The target is mitochondrial 3-hydroxyisobutyryl-CoA hydrolase from the nematode Acrobeloides nanus, possibly represented here by a single domain. Its binding site is a largely hydrophobic surface of β-strands, bordered by loops and charged side chains.

Target sequence: MDSSYNLNSETCLISEVDNKRVIQLNRPNVMNAFDGHMIIKMQQCLESWNKDPNVDLVIIKGNHKAFCSGGDVLDLTGAAKKGDITRYKNFIKLMHSVKSFSKPYIALIDGLTMGGGCGLALNGPFVVATERTLLSMPETSIGFYPDSGSAHFFKGNFGLFLGLTGFRLKGADVFHAGLATHYASFI

Starting binder, a 69-residue minibinder: MMNLEELYEYALRLKEKYGSNPRFRQVLELLIDAVKRMMEEGDNDEELRRTFQIIAMGIEQGSRPGDQQ

Modelled complex:
């Protein structure tokens, strides 16, 4: 990561086609890990678009390598040890906005999908995995995001297994395990 | 990757085949609208085309009865 470079580019790119909105996560140098700013921006967009009669579809996606690797691990670990729960509270608010969104919300988990990134996708009603999907919920991410909705989309002991072992689901396995609702392959 | 005309026709075929499912019908109609608008405006954005194609392919390739309840 080049933290010395003052990027003026948006970390969430918004595209519009008529009444459709596309959020593209845009921190490719860190596999689209989200920081506090991105959490707030996404939550504000979803809250606004949910009420806007000129918005009828939201799509969230990443880039060629990753959908979302989760929260910025260094900041989240440091804040949690100091008792700062602001990022956690804002993330939970975002998860509620995803889960309660009244219009189609489609997550394209094309690539690496980890931790809180799973929450951005799996709390919604439409999750499309591809042959490049690599989904994981590392044990440390479960400890930082207990209310990310993991119990909702990780049934029984399977969710506990993924969290404790860090085991990764790849491609069609994500669909067959019941986590992705759809599977698309160009192969 | 499909061009806009191919994608439009593909989405129409999927709507005919899967449109009895209200959730799929809703999404497919929205995709058809988006692709038609892009065709009318001459918008050939590759990322948007890929995005819409992945969604349509997901409906076709990975759909299972009852999974979308």
């Amino acid at each position: 990561m080049d933290s010395s470079y003052n990027l003026n580019s948006e970390t969430c790119l918004i595209s519009e086609v008529d009444n459709k909105r596309v959020i593209q996560l845009n921190r490719p140098n860190v596999m689209n890990a989200f920081d506090g700013h991105m959490i707030i921006k996404m939550q504000q967009c979803l809250e606004s678009w949910n009420k806007d009669p000129n918005v009828d579809l939201v799509i969230i996606k990443g880039n060629h390598k990753a959908f979302c690797s989760g929260g910025d691990v260094l900041d989240l670990t440091g804040a949690a040890k100091k008792g700062d729960i602001t990022r956690y509270k804002n993330f939970i608010k975002l998860m509620h906005s995803v889960k309660s969104f009244s219009k189609p919300y489609i997550a394209l988990i094309d690539g690496l999908t980890m931790g809180g990134g799973c929450g951005l996708a799996l709390n919604g009603p439409f999750v499309v995995a591809t042959e490049r999907t690599l989904l994981s919920m590392p044990e440390t991410s479960i400890g930082f995001y207990p209310d990310s909705g993991s119990a909702h989309f990780f049934k029984g002991n399977f969710g506990l297994f993924l969290g404790l072992t860090g085991f990764r689901l790849k491609g069609a396995d994500v669909f067959h395990a019941g986590l992705a609702t759809h599977y698309a392959s160009f192969i | 990757m499909m061009n806009l005309e191919e994608l439009y026709e593909y989405a129409l075929r999927l709507k005919e085949k899967y449109g009895s499912n209200p959730r799929f019908r809703q999404v497919l109609e929205l995709l058809i609208d988006a692709v038609k608008r892009m065709m009318e405006e001459g918008d050939n954005d590759e990322e948007l085309r890929r995005t819409f194609q992945i969604i349509a392919m997901g409906i076709e390739q990975g759909s299972r009865p009852g999974d979308q309840q």

Binder helix 2 runs past target Asp18, Lys20 and Pro104, while helix 3 crosses target Ile59, Ile106 and Leu108. All structures and binding outcomes are computed, with no experimental confirmation. Each step makes substitutions in the template, the best binder so far, and is judged against it.

## Step 1: E47L

E47L replaces a helix 3 glutamate that forms a salt bridge with target Lys61. The resulting complex is predicted to be far less tight than the template's. No reliable pose emerges, plausibly because leucine cannot pair with the lysine's charge.

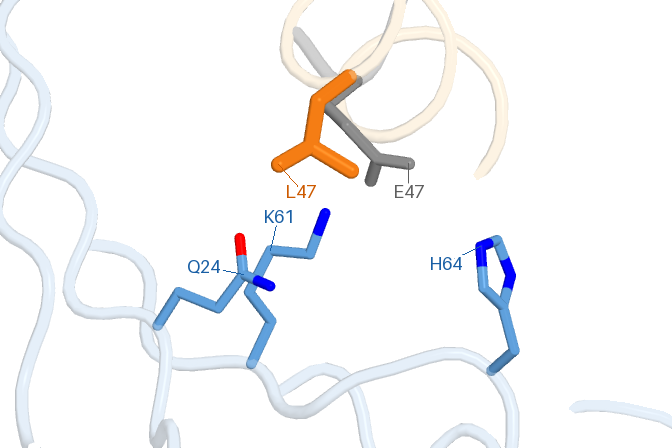
E47L overlaid on the template's pose near target Gln24, Lys61 and His64, with the old side chain gray, the new one orange and target residues blue. Each close-up shows one of several predicted models, with close polar atoms joined by dashes; the description keeps to bonds found in a majority of the models.

## Step 2: L30M and R64W

L30M alters a helix 2 leucine lying against target Lys20, Asp56 and Leu57, and R64W a loop arginine resting on target Phe175. Together they produce much looser predicted binding. The binder cannot be placed with confidence, and neither substitution can be singled out.

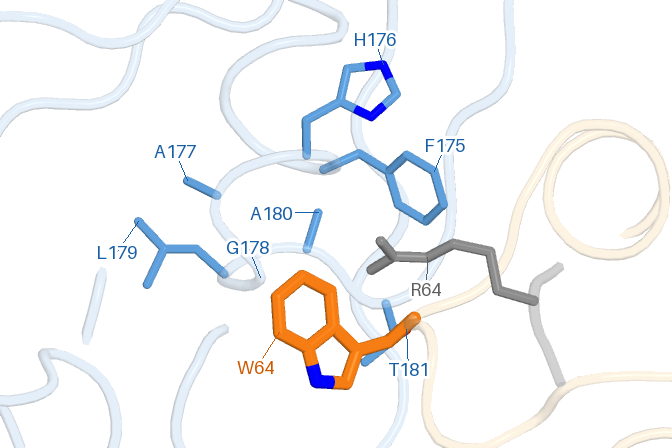
R64W overlaid on the template's pose near target Phe175, His176 and Thr181.

## Step 3: I55M and R64K

I55M changes a helix 3 isoleucine nestled among target Ile59, Ile106 and Leu108, while R64K changes the arginine on target Phe175. The pair likely makes a far looser binder, with no dependable model of the complex. Flexible methionine may fit the hydrophobic patch poorly, or lysine may lack the flat guanidinium group that suits an aromatic neighbor.

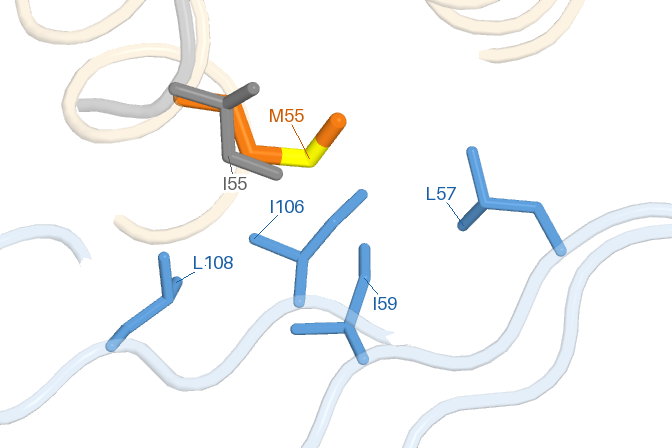
I55M among target Leu57, Ile59, Ile106 and Leu108.

## Step 4: R64Q

R64Q alone replaces the arginine that touches target Phe175. Predicted binding is impaired. Gln64 makes no lasting contact with the target, suggesting that arginine's reach or charge helps hold this loop against the ring.

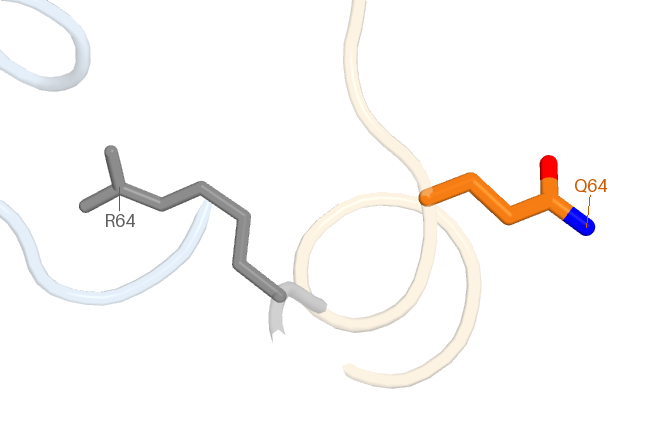
R64Q with the earlier binder overlaid on the new pose and no target residue close enough to draw.

## Step 5: L30S and A34M

L30S shortens the leucine on target Lys20, Asp56 and Leu57, and A34M lengthens a helix 2 alanine that also meets Lys20. The variant is expected to bind much less strongly. Both new residues touch only Lys20. On helix 3, binder Leu48 loses target Val17, Phe52 loses target Ile59, and Ile54 trades target Leu108 for Thr130. Reshaping helix 2 thus appears to unsettle its neighbor's packing.

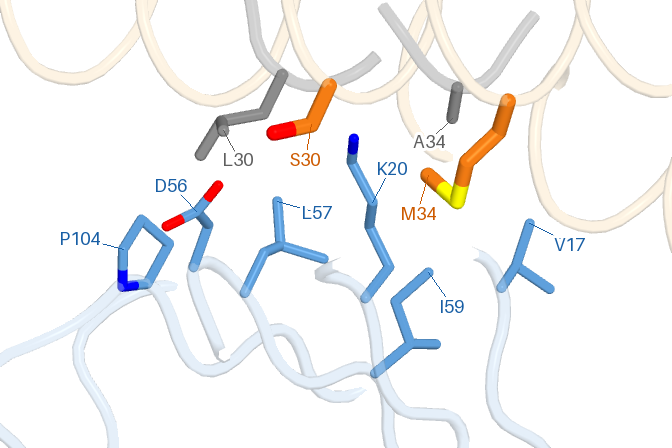
L30S and A34M near target Val17, Lys20, Asp56 and Leu57.

## Step 6: L30V and R50N

L30V changes the same leucine, while R50N replaces a helix 3 arginine that pairs with target Asp110 but lies near the like-charged target Arg132. Predicted affinity falls sharply, and the pose is uncertain. Losing the salt bridge may outweigh any relief of repulsion, although valine's low helix propensity could also contribute.

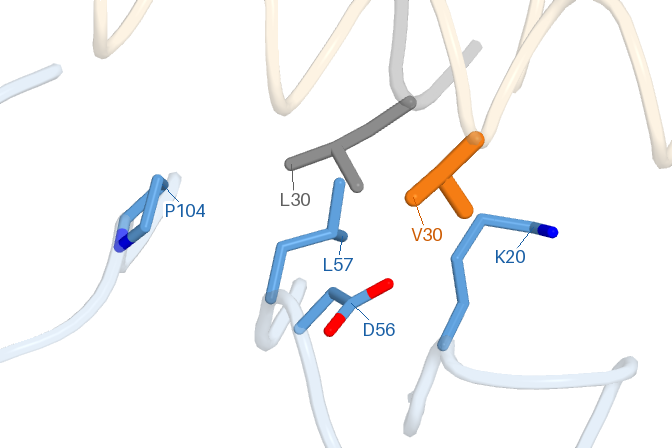
L30V near target Lys20, Asp56, Leu57 and Pro104.

## Step 7: G62T

G62T adds a side chain to a helix 3 glycine that only grazes target Phe175, Thr181, His182 and Tyr183. The modelled complex is tighter than the template's. Thr62 rests against Phe175 and His182 and hydrogen-bonds to the Tyr183 backbone, while binder Gln61 takes over from Met57 in contacting target Ala184. Threonine seems to fill vacant space with a side chain suited to both aromatic rings and exposed backbone. G62T enters the template.

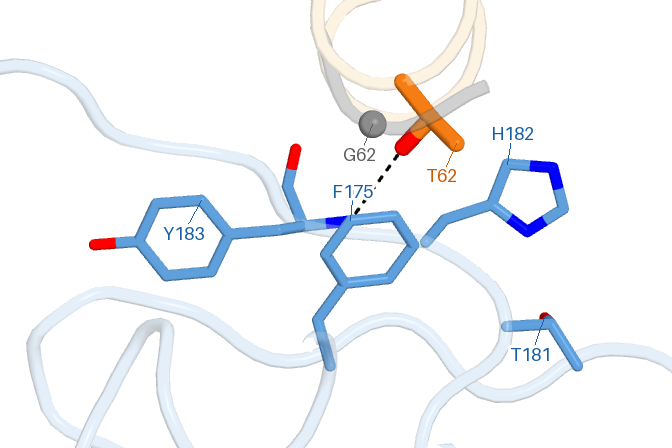
G62T beside target Phe175, Thr181, His182 and Tyr183.

## Step 8: T51Y and I54T

On helix 3, T51Y enlarges a threonine touching target Ile59, Lys61 and Leu108, and I54T shrinks an isoleucine on target Leu108 and Phe186. The combination produces far looser computed binding, without a credible pose. Tyrosine may be too large for this closely packed position, though its effect is not isolated.

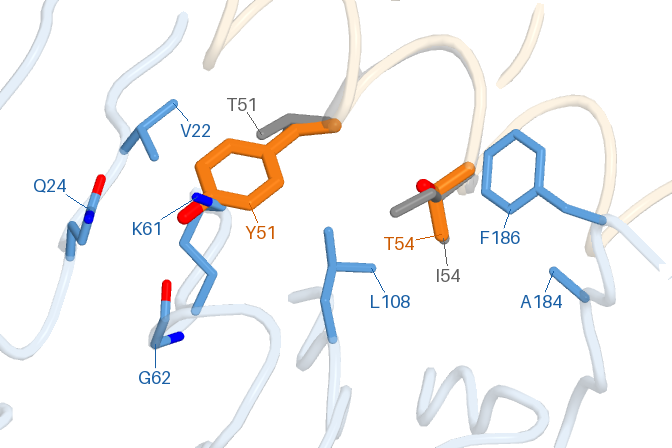
T51Y and I54T overlaid on the template's pose near target Lys61, Leu108 and Phe186.

## Step 9: R23F and V27R

On helix 2, R23F replaces an arginine now only brushing target Pro125 and Phe126, and V27R a valine seated on target Ile106 and Phe126. These likely make the binder much looser, and its placement is unresolved. Forcing a long, charged side chain into the valine's hydrophobic seat is one plausible cause.

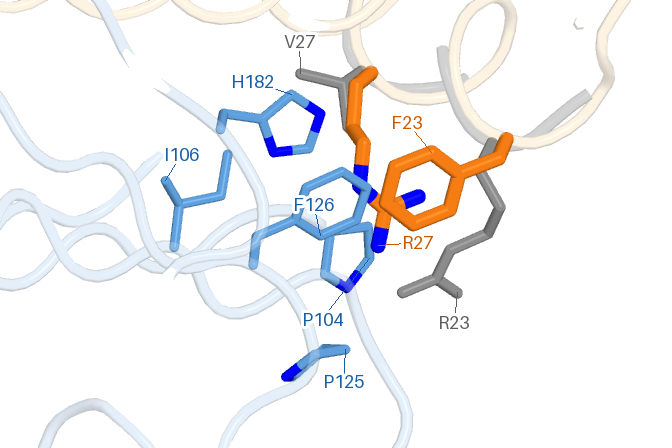
R23F and V27R overlaid on the template's pose near target Ile106, Pro125 and Phe126.

## Step 10: M38E and G58P

M38E changes a helix 2 methionine on target Val17, and G58P a helix 3 glycine that skims target Val128, His182, Tyr183 and Ala184. Predicted binding is severely impaired, with no trustworthy pose. Either could be responsible, since glutamate puts charge on a nonpolar contact and proline tends to break helices.

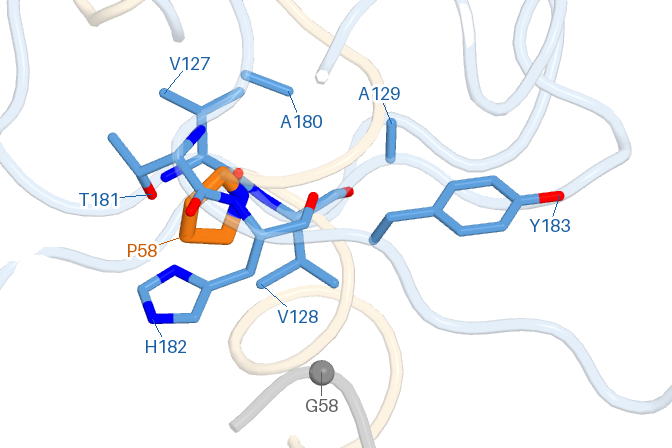
G58P overlaid on the template's pose near target Val128, His182, Tyr183 and Ala184.

## Step 11: R23V and G58V

R23V replaces the arginine beside target Pro125 and Phe126, and G58V the glycine facing target Val128 and His182 to Ala184. The variant probably binds far less strongly, as modelling yields no convincing complex. The glycine's sparse contacts may reflect a close backbone approach that leaves no room for valine, though R23V could share responsibility.

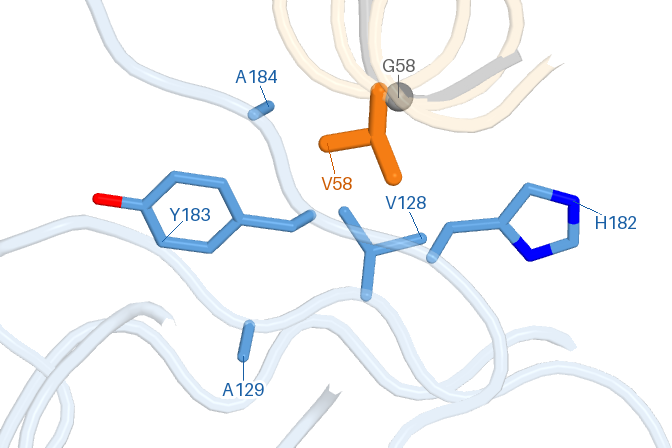
G58V overlaid on the template's pose near target Val128, His182 and Ala184.

## Step 12: L30A and R37K

L30A trims the leucine on target Lys20, Asp56 and Leu57, while R37K replaces a helix 2 arginine salt-bridged to target Asp18. Predicted affinity goes up. Ala30 keeps Lys20 and Leu57, and Lys37 still touches Asp18 but without the salt bridge. Binder Val27 gains target Leu57 and Pro104, so the smaller residue may let helix 2 settle closer, although the credit cannot be divided. Both substitutions join the template.

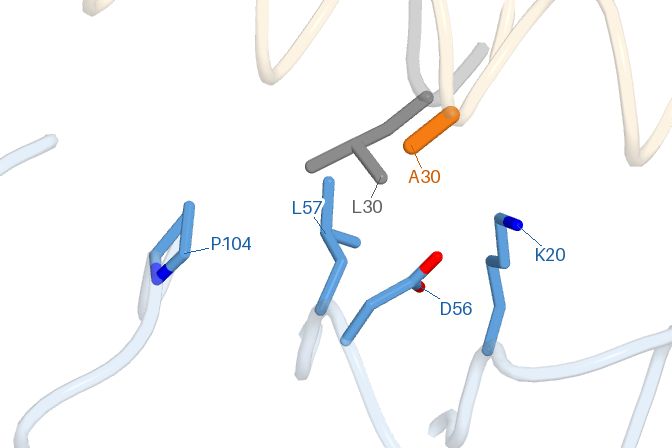
L30A near target Lys20, Asp56, Leu57 and Pro104.

## Step 13: R23L and L48A

R23L changes the arginine, which now rests on target Phe126, and L48A a helix 3 leucine on target Val17. The complex is predicted to be much less tight than the template's. Leu23 touches both Phe126 and target Pro104, and binder Thr51 gains a hydrogen bond to target Lys61. However, Ala48 has no stable partner and binder Val27 loses target Leu57. The lost hydrophobic packing may outweigh the gains.

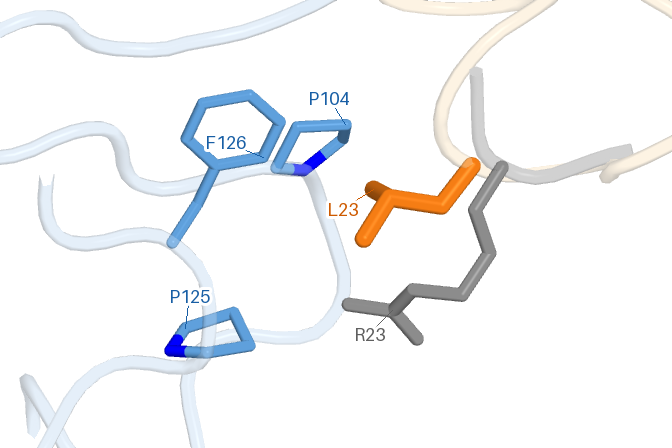
R23L beside target Pro104, Pro125 and Phe126.

## Step 14: G58W

G58W alone puts the largest side chain on the glycine skimming target Val128 and His182 to Ala184. It produces far looser predicted binding and no well-defined pose. Together with the proline and valine variants, this suggests that helix 3 passes too near the target here to accept bulk.

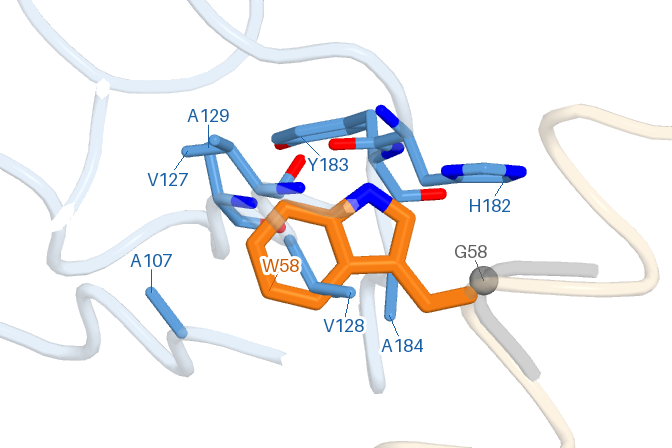
G58W overlaid on the template's pose near target Val128, His182, Tyr183 and Ala184.

## Step 15: E47P

E47P replaces the glutamate paired with target Lys61. It likely makes the binder much looser than the template. Pro47 hardly reaches Lys61, and although binder Thr51 gains a hydrogen bond to that lysine, binder Val27 loses target Leu57 and Pro104. Leucine and proline both remove the negative charge, which points to the salt bridge as the shared loss.

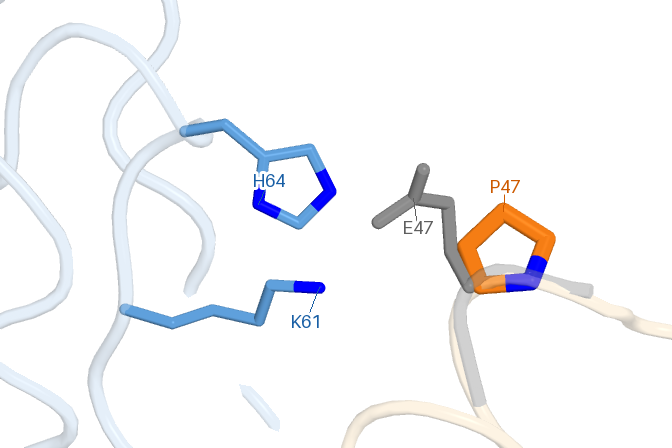
E47P near target Lys61 and His64.

## Step 16: I54T and I55V

I54T shortens an isoleucine now touching only target Phe186, and I55V shortens the one on target Ile59, Ile106 and Leu108. Predicted binding is improved. Thr54 contacts Leu108 as well as Phe186, while Val55 retains Ile106 and Leu108. Binder Phe52 gains target Val17, though Val27 loses target Leu57. Smaller β-branched side chains may together seat helix 3 better, and the result makes T51Y the likelier liability in step 8. Both substitutions pass into the template.

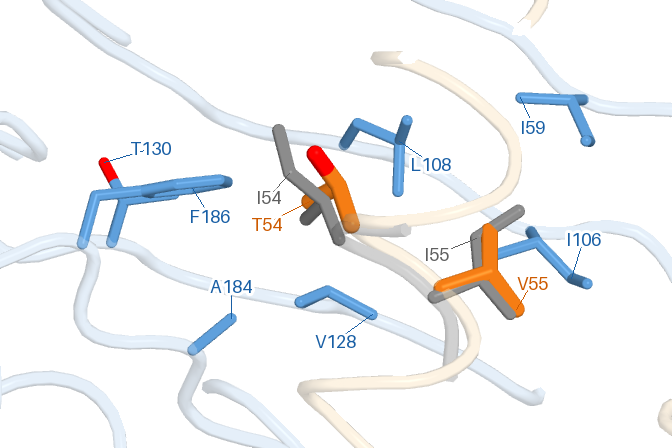
I54T and I55V near target Ile59, Ile106, Leu108 and Phe186.

## Step 17: A30L and P65M

A30L restores leucine where alanine touches target Lys20 and Leu57, and P65M replaces a loop proline with no consistent target contact. The variant probably binds about as strongly as the template, which is retained. Leu30 regains target Asp56, Met65 reaches target Phe175 and Tyr183, and helix 3 picks up target Val22 and Phe126. Meanwhile, binder Arg23 loses Phe126 and Val27 loses target Pro104, so gains and losses may cancel.

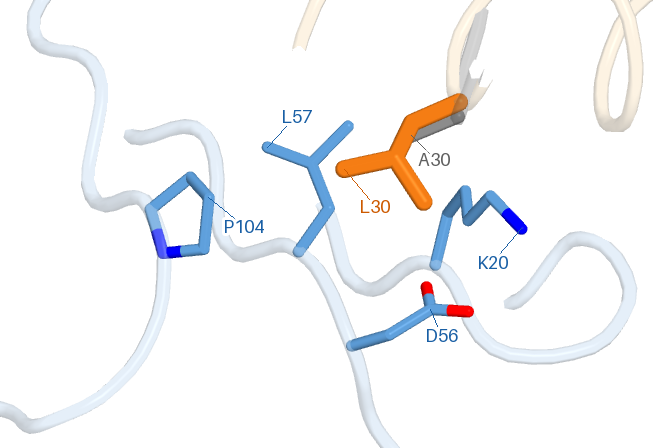
A30L near target Lys20, Asp56, Leu57 and Pro104.

## Step 18: D33H and G58V

D33H replaces a helix 2 aspartate near the like-charged target Asp18 and Asp56, while G58V again changes the glycine facing target Val128 and His182 to Ala184. Predicted affinity drops steeply, and no reliable pose is found. Crowding at position 58 would fit the earlier variants and could mask any benefit from relieving repulsion.

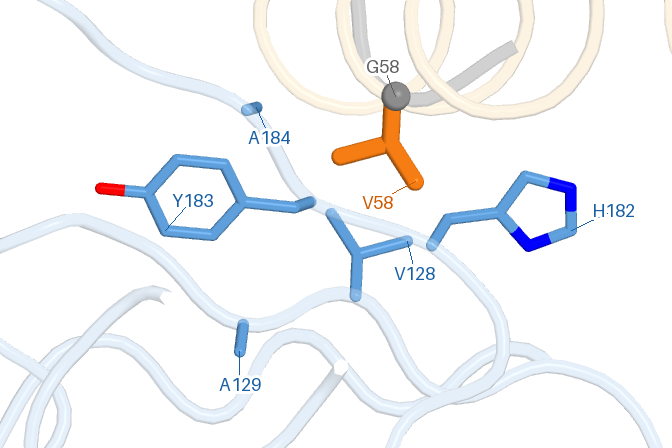
G58V overlaid on the template's pose near target Val128, His182, Tyr183 and Ala184.

## The resulting binder

The best design comes from step 16 and carries L30A, R37K, I54T, I55V and G62T. It has a confidently modelled interface and is predicted to bind far better than the starting binder.

Final sequence: MMNLEELYEYALRLKEKYGSNPRFRQVLEALIDAVKKMMEEGDNDEELRRTFQTVAMGIEQTSRPGDQQ

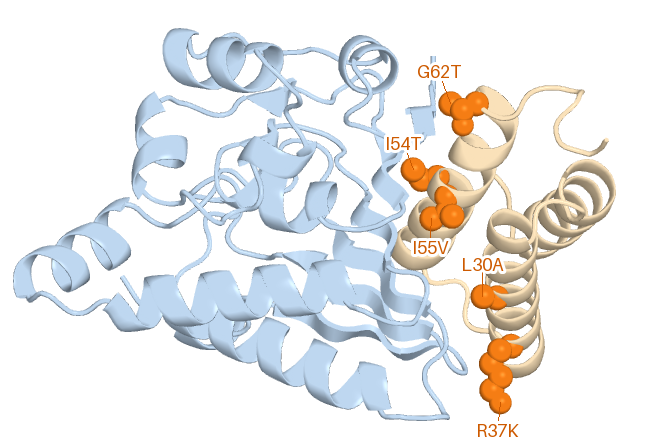
The final complex, with the target pale blue, the binder pale orange and side chains that differ from the start as orange spheres.

The predictions favor compact side chains over the target's hydrophobic strands: binder Val27 on Pro104, Ile106 and Phe126, and binder Thr51, Thr54 and Val55 around Leu108. Larger nonpolar residues at binder positions 38, 48 and 52 cover target Val17. Position 30 accommodates alanine or leucine, with alanine favored in combination with Lys37. Most of these preferences rest on paired substitutions and remain tentative.

Single substitutions give firmer evidence. They favor glutamate at binder position 47 opposite target Lys61, glycine at 58, threonine at 62 against target Phe175 and His182, and arginine over glutamine at 64. The predictions argue against removing the charge at 47 or adding bulk at 58 and, less certainly, against a large ring at 51, charge at 27 or 38, and truncation at 48.